Researcher: How does a nanobody hold a site where greasy side chains lie among charged groups and backbone that needs hydrogen bond partners? The site belongs to the sensory transduction protein RegX3 from Actinomycetota.

The target sequence, possibly a single domain, is: MNGDTITLPLKEFDLLEYLMRNSGRVLTRGQLIDRVWGADYVGDTKTLDVHVKRLRSKIEADPANPVHLVTVRGLGYKLEG

The starting nanobody is: EVQLVESGGGVVQPGGSLRLSCAASGSTGSFIFMYWYRQAAGIERELIATILHTGEAHYVDSVKGRFTISRDNSENTMYLQMNSLRAEDTGLYYCAALILVGRLLTYYWGQGTLVTVSS

The predicted pose of the binder on its target:
Amino acid sequence: MNGDTITLPLKEFDLLEYLMRNSGRVLTRGQLIDRVWGADYVGDTKTLDVHVKRLRSKIEADPANPVHLVTVRGLGYKLEG
Amino acid sequence: EVQLVESGGGVVQPGGSLRLSCAASGSTGSFIFMYWYRQAAGIERELIATILHTGEAHYVDSVKGRFTISRDNSENTMYLQMNSLRAEDTGLYYCAALILVGRLLTYYWGQGTLVTVSS
Repeated sequence: MNGDTITLPLKEFDLLEYLMRNSGRVLTRGQLIDRVWGADYVGDTKTLDVHVKRLRSKIEADPANPVHLVTVRGLGYKLEG
Repeated sequence: EVQLVESGGGVVQPGGSLRLSCAASGSTGSFIFMYWYRQAAGIERELIATILHTGEAHYVDSVKGRFTISRDNSENTMYLQMNSLRAEDTGLYYCAALILVGRLLTYYWGQGTLVTVSS
């Protein structure tokens, strides 16, 4: 609660930091994958969705109804206030 | 360690205005979100406004158009300007902050400041 601290795994930190730098803008799945996993990433893109879910569990009051880290259907994700 | 201290609460007539402040002190880091919550007697704490580190703000419908959240760029201080106050706005108002230092993510709460709209 007050002063509760969590260490972000490296990929979750990279994801959050990139979203913060681009607050208010939709970042596409490709942009997010390229930035966090690299432009030559060829693995399962569901890794993005898993990391978004994990990040929501840490920054959203109700992760099932996100208000900060939102999905933009067909495009990607956005960090908003 | 960060401490959040609210101020500016008081008693006001319906239709009146108040300005709440939330001063943050302690270790520095990147504020991801700062929040105002309120709690009326017998009801769970309600998020009412959020501000990102960029100054972008979000409001719940019940306060939209009446309340304005803002942030002093030179200080770790957040404000809530409350206009056109109603009896339903009576409650204890809390600030909160989500802060990132390196990879450490920490959530802080203030102790609250009381707003009473008399009528």

Modeller: It has to match both kinds of chemistry, because burying a polar group without a partner costs energy. All structures and binding changes here are computed, not measured. Numbering runs sequentially along each chain, without an antibody scheme, and every replacement is in the binder.

Researcher: What happens with H53→N + L100→M + L105→S, across CDR2 and CDR3?

Modeller: Predicted affinity falls sharply, so the starting design remains the running best. There, H53 hydrogen bonds to the backbone of target M20, L100 rests on target F13, and L105 pairs its backbone with target I6 while touching target L8 and K58. The variant cannot be placed reliably, so its contacts are unknown. Losing hydrophobic bulk at 105 is one possible cause.

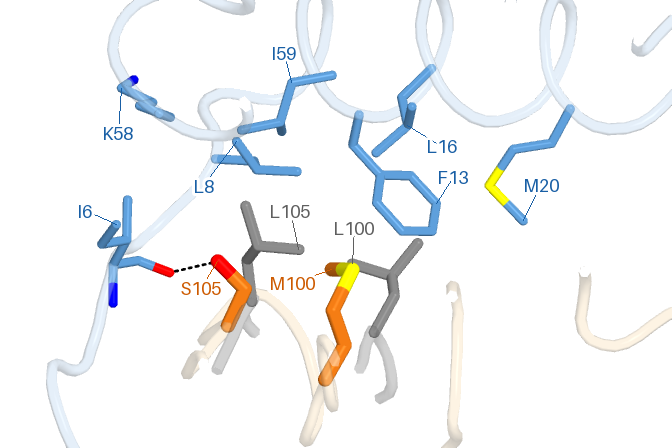
Binder L105→S and L100→M near target I6, L8, F13 and K58, with old side chains gray, new ones orange and target residues blue. Throughout, dashed lines are the polar contacts of just the one model drawn; a bond that most other predictions lack is treated as absent in the text.

Researcher: And I32→V, in CDR1?

Modeller: Predicted binding is essentially unchanged, and I32 stays. Isoleucine touches target M20, while valine touches both target L16 and M20. Either branched side chain seems to suit this hydrophobic helix surface.

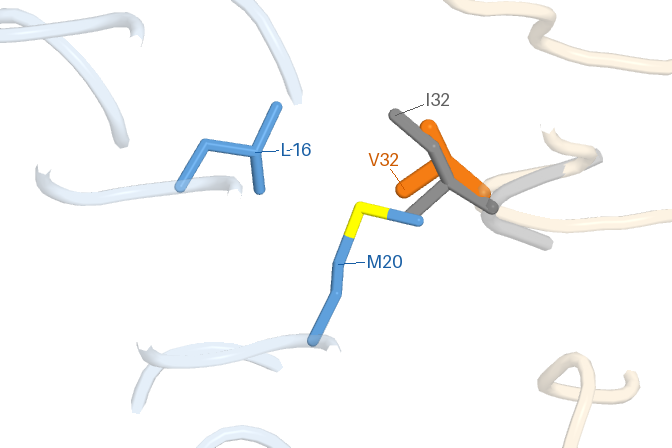
Binder I32→V beside target L16 and M20.

Researcher: What does H53→F do in CDR2?

Modeller: Computed binding goes up, making this the running best. Phenylalanine gives up histidine's hydrogen bond to the target M20 backbone but still lies against that residue and reaches target S23. A close approach of like charges, binder E56 and target E80, also disappears. Nonpolar contact may matter more here than the lost bond.

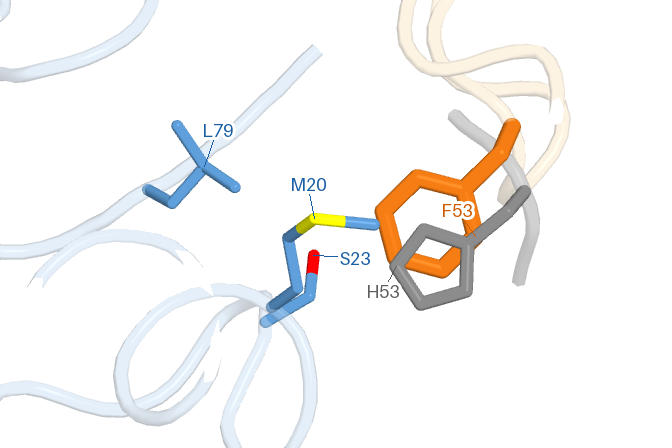
Binder H53→F with target M20, S23 and L79.

Researcher: How about F33→Y + L105→V, in CDR1 and CDR3?

Modeller: That is a poorer predicted binder, and both are dropped. F33 sits against target H68, and tyrosine adds hydrogen bonds to it and to the target E80 backbone. Valine keeps the backbone pairing with target I6 and contact with target L8, but loses target K58. Shortening leucine or burying a hydroxyl could be responsible.

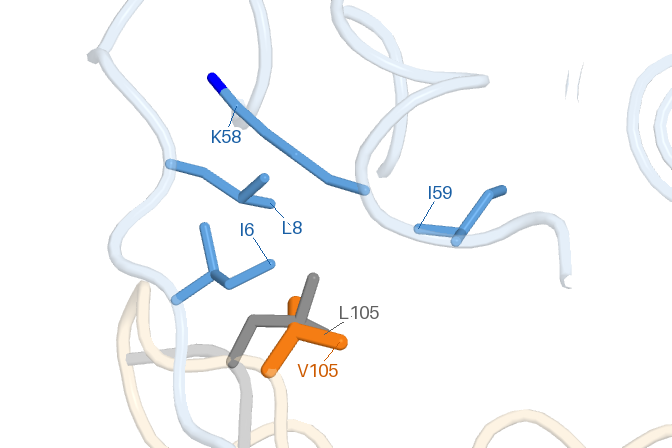
Binder L105→V with target I6, L8, K58 and I59.

Researcher: Take T54→P + L98→F + Y107→F, in CDR2 and CDR3.

Modeller: Predicted binding is reduced, so the running best stands. Position 54 still grazes target S23, 98 still meets target I59, and 107 keeps its backbone bonds to target G3 and D4. Nearby, binder F53 loses target M20, though other contacts form. The contacts offer no clear explanation.

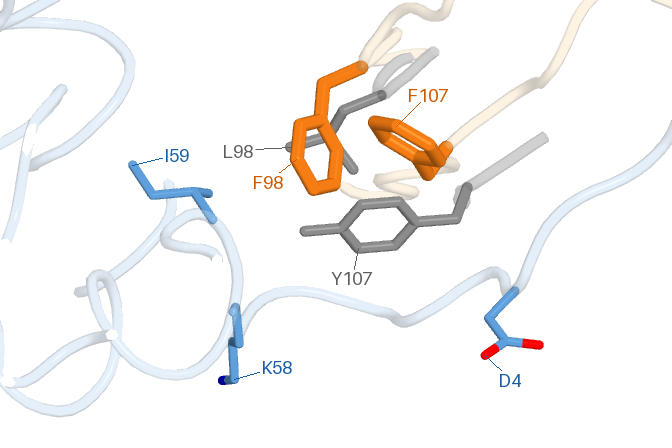
Binder Y107→F and L98→F with target D4, K58 and I59.

Researcher: What of R103→Y + L104→Y + Y108→T, all in CDR3?

Modeller: Computed binding goes down steeply, and none is kept. Tyrosine at 103 preserves the backbone pairing with target L8 and contact with target L10 and F13, but lacks arginine's additional bond to that backbone and its contact with target T7. Y104 covers target T5 and T7 as leucine does, while T108 largely lets go of target G3. The losses at 103 and 108 may both loosen the loop.

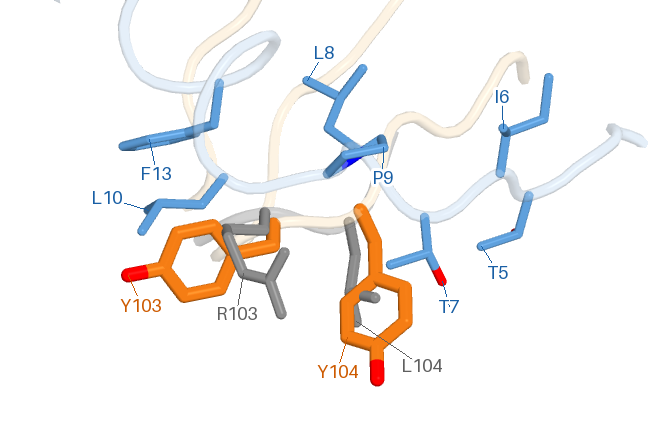
Binder R103→Y and L104→Y with target T5, T7, L8, L10 and F13.

Researcher: And L52→I + Y107→T, in CDR2 and CDR3?

Modeller: Predicted affinity rises, and both join the running best. Isoleucine keeps leucine's contacts with target E80 and G81 and adds target L79. Threonine retains the backbone bond to target D4 but loses that to target G3. A closer hydrophobic fit at 52 or threonine's preference for extended backbone could help, but their effects cannot be separated.

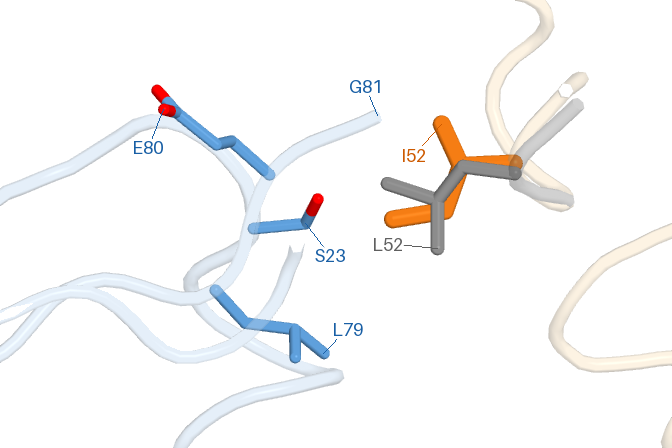
Binder L52→I with target S23, L79, E80 and G81.

Researcher: How does F53→R + T54→S + T106→I fare, in the same loops?

Modeller: It is a poorer predicted binder and is set aside. Position 53 leaves target M20 and S23 for target G81, and serine loses the faint contact with target S23. Isoleucine still touches target T5 but has no hydroxyl to bond with it. Both the charge beside a hydrophobic patch and the missing bond are plausible costs.

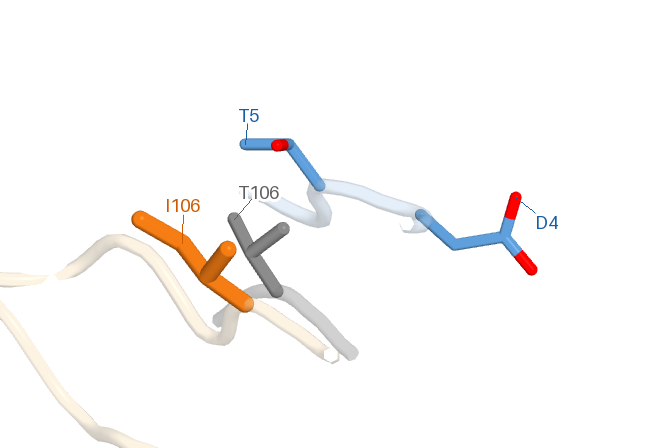
Binder T106→I beside target D4 and T5.

Researcher: What about T54→D alone, in CDR2?

Modeller: Predicted affinity falls, so T54 stays. Aspartate forms a hydrogen bond to target S23, which threonine only brushes. Perhaps that bond does not repay the cost of taking water away from a carboxylate.

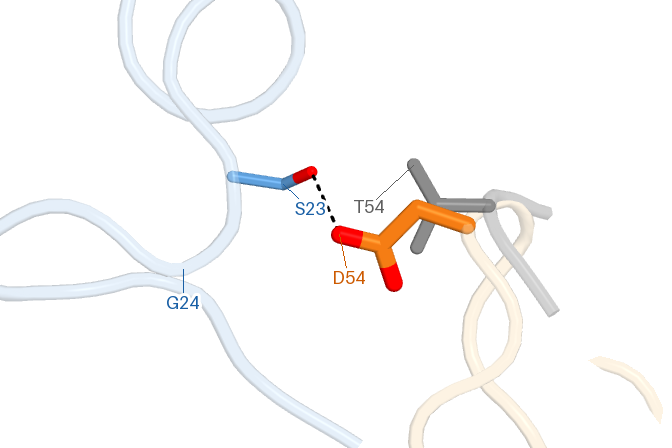
Binder T54→D beside target S23 and G24.

Researcher: Consider I52→T + H58→Q + T106→V, in CDR2 and CDR3.

Modeller: Computed binding holds about level, and the running best is retained. T52 keeps target E80 but trades target L79 and G81 for S23. Glutamine meets target G81 as histidine does. Valine loses the bond to target T5 and touches target G3 instead. New CDR1 contacts with target L16, M20 and H68 may compensate, so the bond at 106 looks dispensable in this setting.

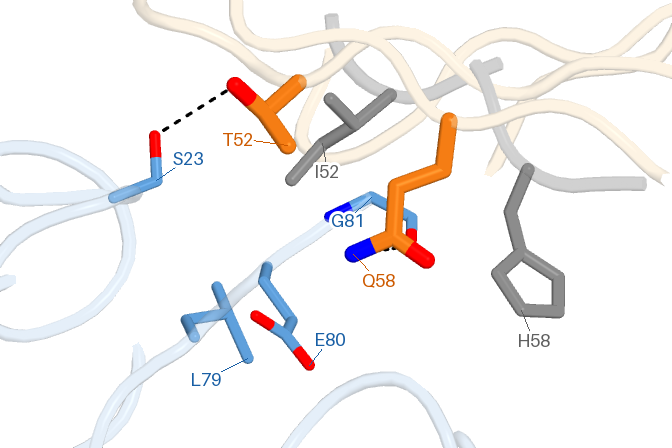
Binder I52→T and H58→Q with target S23, L79, E80 and G81.

Researcher: What does T54→M give?

Modeller: Predicted binding is greatly reduced, and threonine remains. Its light touch on target S23 gives way to no lasting contact, and binder F53 loses target S23 too. The longer side chain may disturb CDR2, but these small changes hardly explain so large a fall.

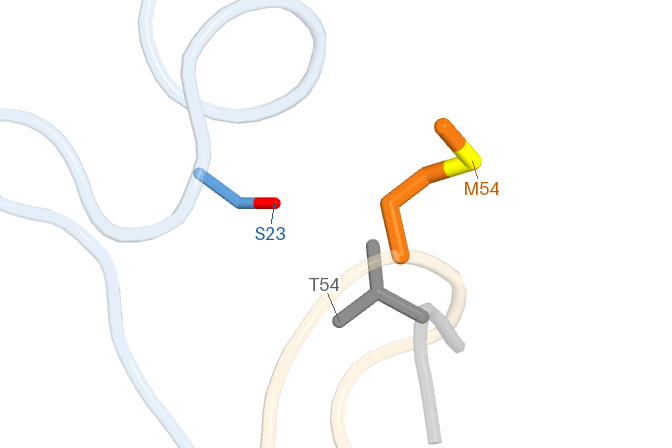
Binder T54→M with target S23.

Researcher: And L98→K, in CDR3?

Modeller: This is a better predicted binder and becomes the running best. Lysine lies against target I59 as leucine does and adds a hydrogen bond to the target K58 backbone. Binder F33 and Y35 also gain contacts with target I59. Lysine probably suits this helix end because its carbon chain offers nonpolar surface while its amine can reach a carbonyl.

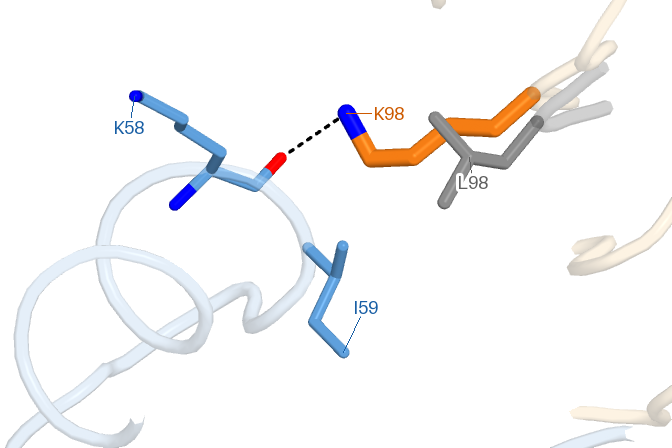
Binder L98→K with target K58 and I59.

Researcher: What follows from F53→L + E56→R + K98→E, in CDR2 and CDR3?

Modeller: Predicted affinity falls a long way, and none carries forward. Arginine turns the like-charge approach to target E80 into a salt bridge. However, leucine loses phenylalanine's hold on target M20 and L79, and glutamate, unable to donate lysine's hydrogen bond, scarcely reaches target K58 and I59. Binder L105 also loses target L8 and K58. The losses apparently outweigh any gain from the bridge.

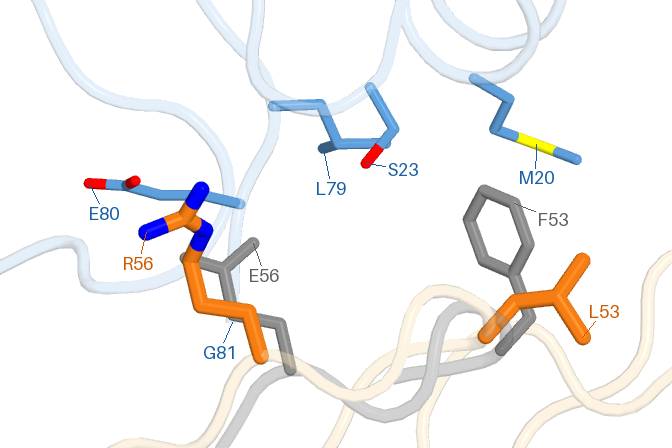
Binder E56→R and F53→L with target M20, L79, E80 and G81.

Researcher: How about T28→V, in CDR1?

Modeller: Predicted binding is about the same, and T28 stays. Neither residue makes a persistent target contact, which probably explains the indifference.

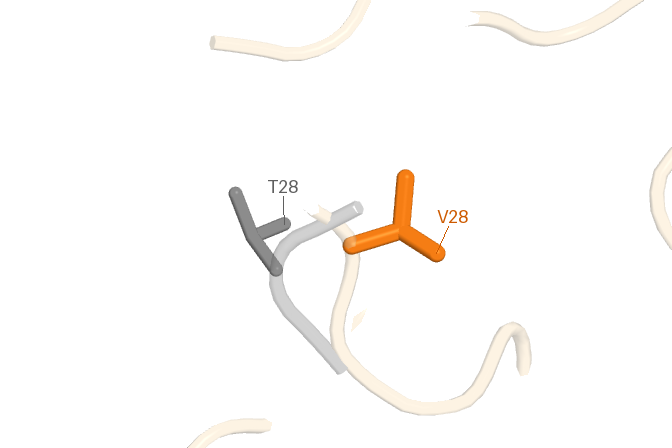
Binder T28→V, with no target residue near enough to draw.

Researcher: And T54→V + L104→H, in CDR2 and CDR3?

Modeller: Computed binding goes down, so both are discarded. Valine skims target S23 like threonine, while histidine keeps leucine's contacts with target T5 and T7 and adds a hydrogen bond to the latter. Among shifts elsewhere, binder F53 loses target L79 and binder T50 switches its bond from target G81 to H68. The cause is unclear.

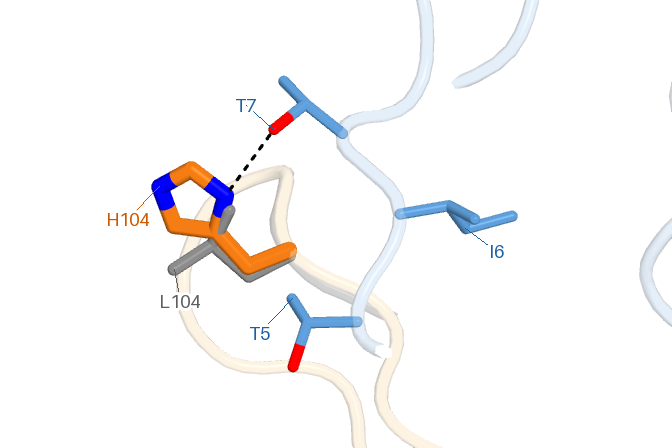
Binder L104→H with target T5, I6 and T7.

Researcher: What happens with A57→T + H58→Y + L104→I, in those same loops?

Modeller: Predicted binding is improved, and this variant is now the running best. Position 57 stays at the fringe of target G81, tyrosine meets target V67 as histidine now does, and isoleucine touches target T5 and T7 more lightly than leucine. Binder Y35 gains contact and a hydrogen bond with target H68, so the benefit may be indirect. No single replacement can be credited.

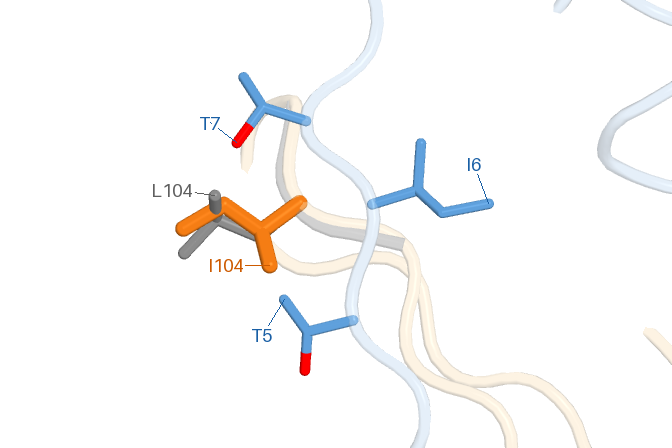
Binder L104→I with target T5, I6 and T7.

Researcher: What does T54→D do on this background?

Modeller: Predicted affinity hardly moves, so T54 stays. Aspartate again turns a glancing contact with target S23 into a hydrogen bond. This time binder E56 also moves away from target E80 and G81, and reduced repulsion might offset aspartate's cost.

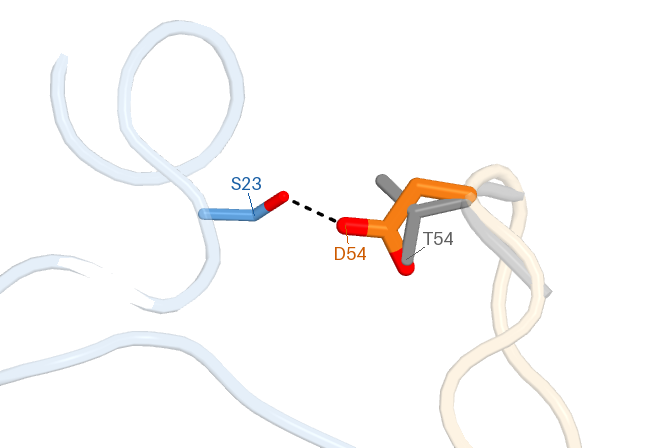
Binder T54→D beside target S23.

Researcher: And T57→Q + L100→Y + G102→W, in CDR2 and CDR3?

Modeller: It is a much poorer predicted binder, and the running best stands. Position 57 remains marginal to target G81. Tyrosine extends leucine's contact with target F13 to target L8, L16 and M20, and tryptophan leans on target F13, which glycine only grazes. Despite the added contact, the large rings may crowd the helix, or the loop may need glycine's flexibility.

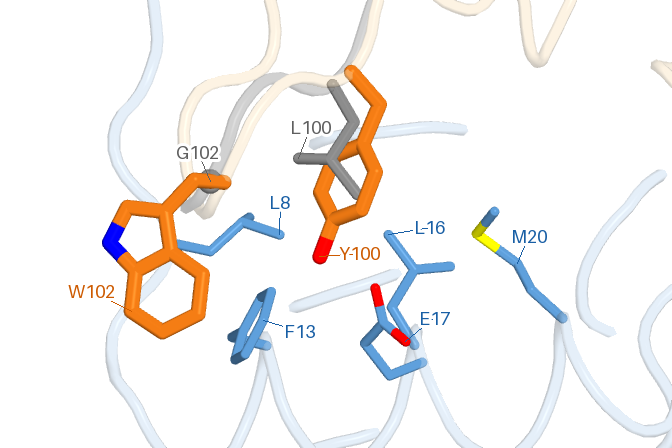
Binder L100→Y and G102→W with target L8, F13, L16 and M20.

Researcher: Which design comes out best overall?

Modeller: The one carrying L52→I + H53→F + A57→T + H58→Y + L98→K + L104→I + Y107→T. It is a far better predicted binder than the start, with a confidently modelled interface.

Its sequence is: EVQLVESGGGVVQPGGSLRLSCAASGSTGSFIFMYWYRQAAGIERELIATIIFTGETYYVDSVKGRFTISRDNSENTMYLQMNSLRAEDTGLYYCAAKILVGRILTTYWGQGTLVTVSS

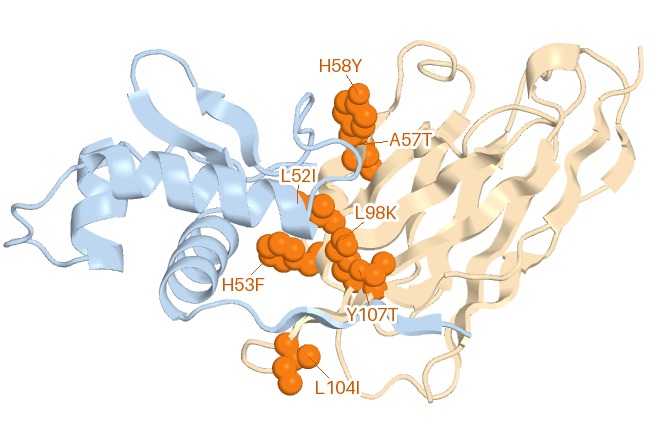
The whole final complex, with the target pale blue, the binder pale orange and side chains that differ from the start as orange spheres.

Researcher: So what does this target want from a binder?

Modeller: The predictions favor an extended CDR3 whose backbone at 103, 105 and 107 pairs with target L8, I6 and D4. They favor retaining R103 and L100 against target F13, along with leucine at 105, although these positions change only in combinations. Binder F33, Y35 and T50 gather around target H68, and framework Y37 and L47 cover target A61.

The clearest preferences, from single replacements, are a nonpolar aromatic at 53 beside target M20 and L79, and lysine at 98 beside target I59, though lysine's hydrogen bond is absent from the final model. Isoleucine at 52 by target E80 and G81, and tyrosine at 58 by target V67, have support only alongside other replacements.

The predictions also favor keeping threonine at 54. They disfavor combinations that shorten 105, put a charge at 53 or an acid at 98, or load 100 and 102 to 104 with large rings. An extra hydrogen bond or salt bridge is no guarantee of better predicted binding here, especially when existing contacts slip as it forms.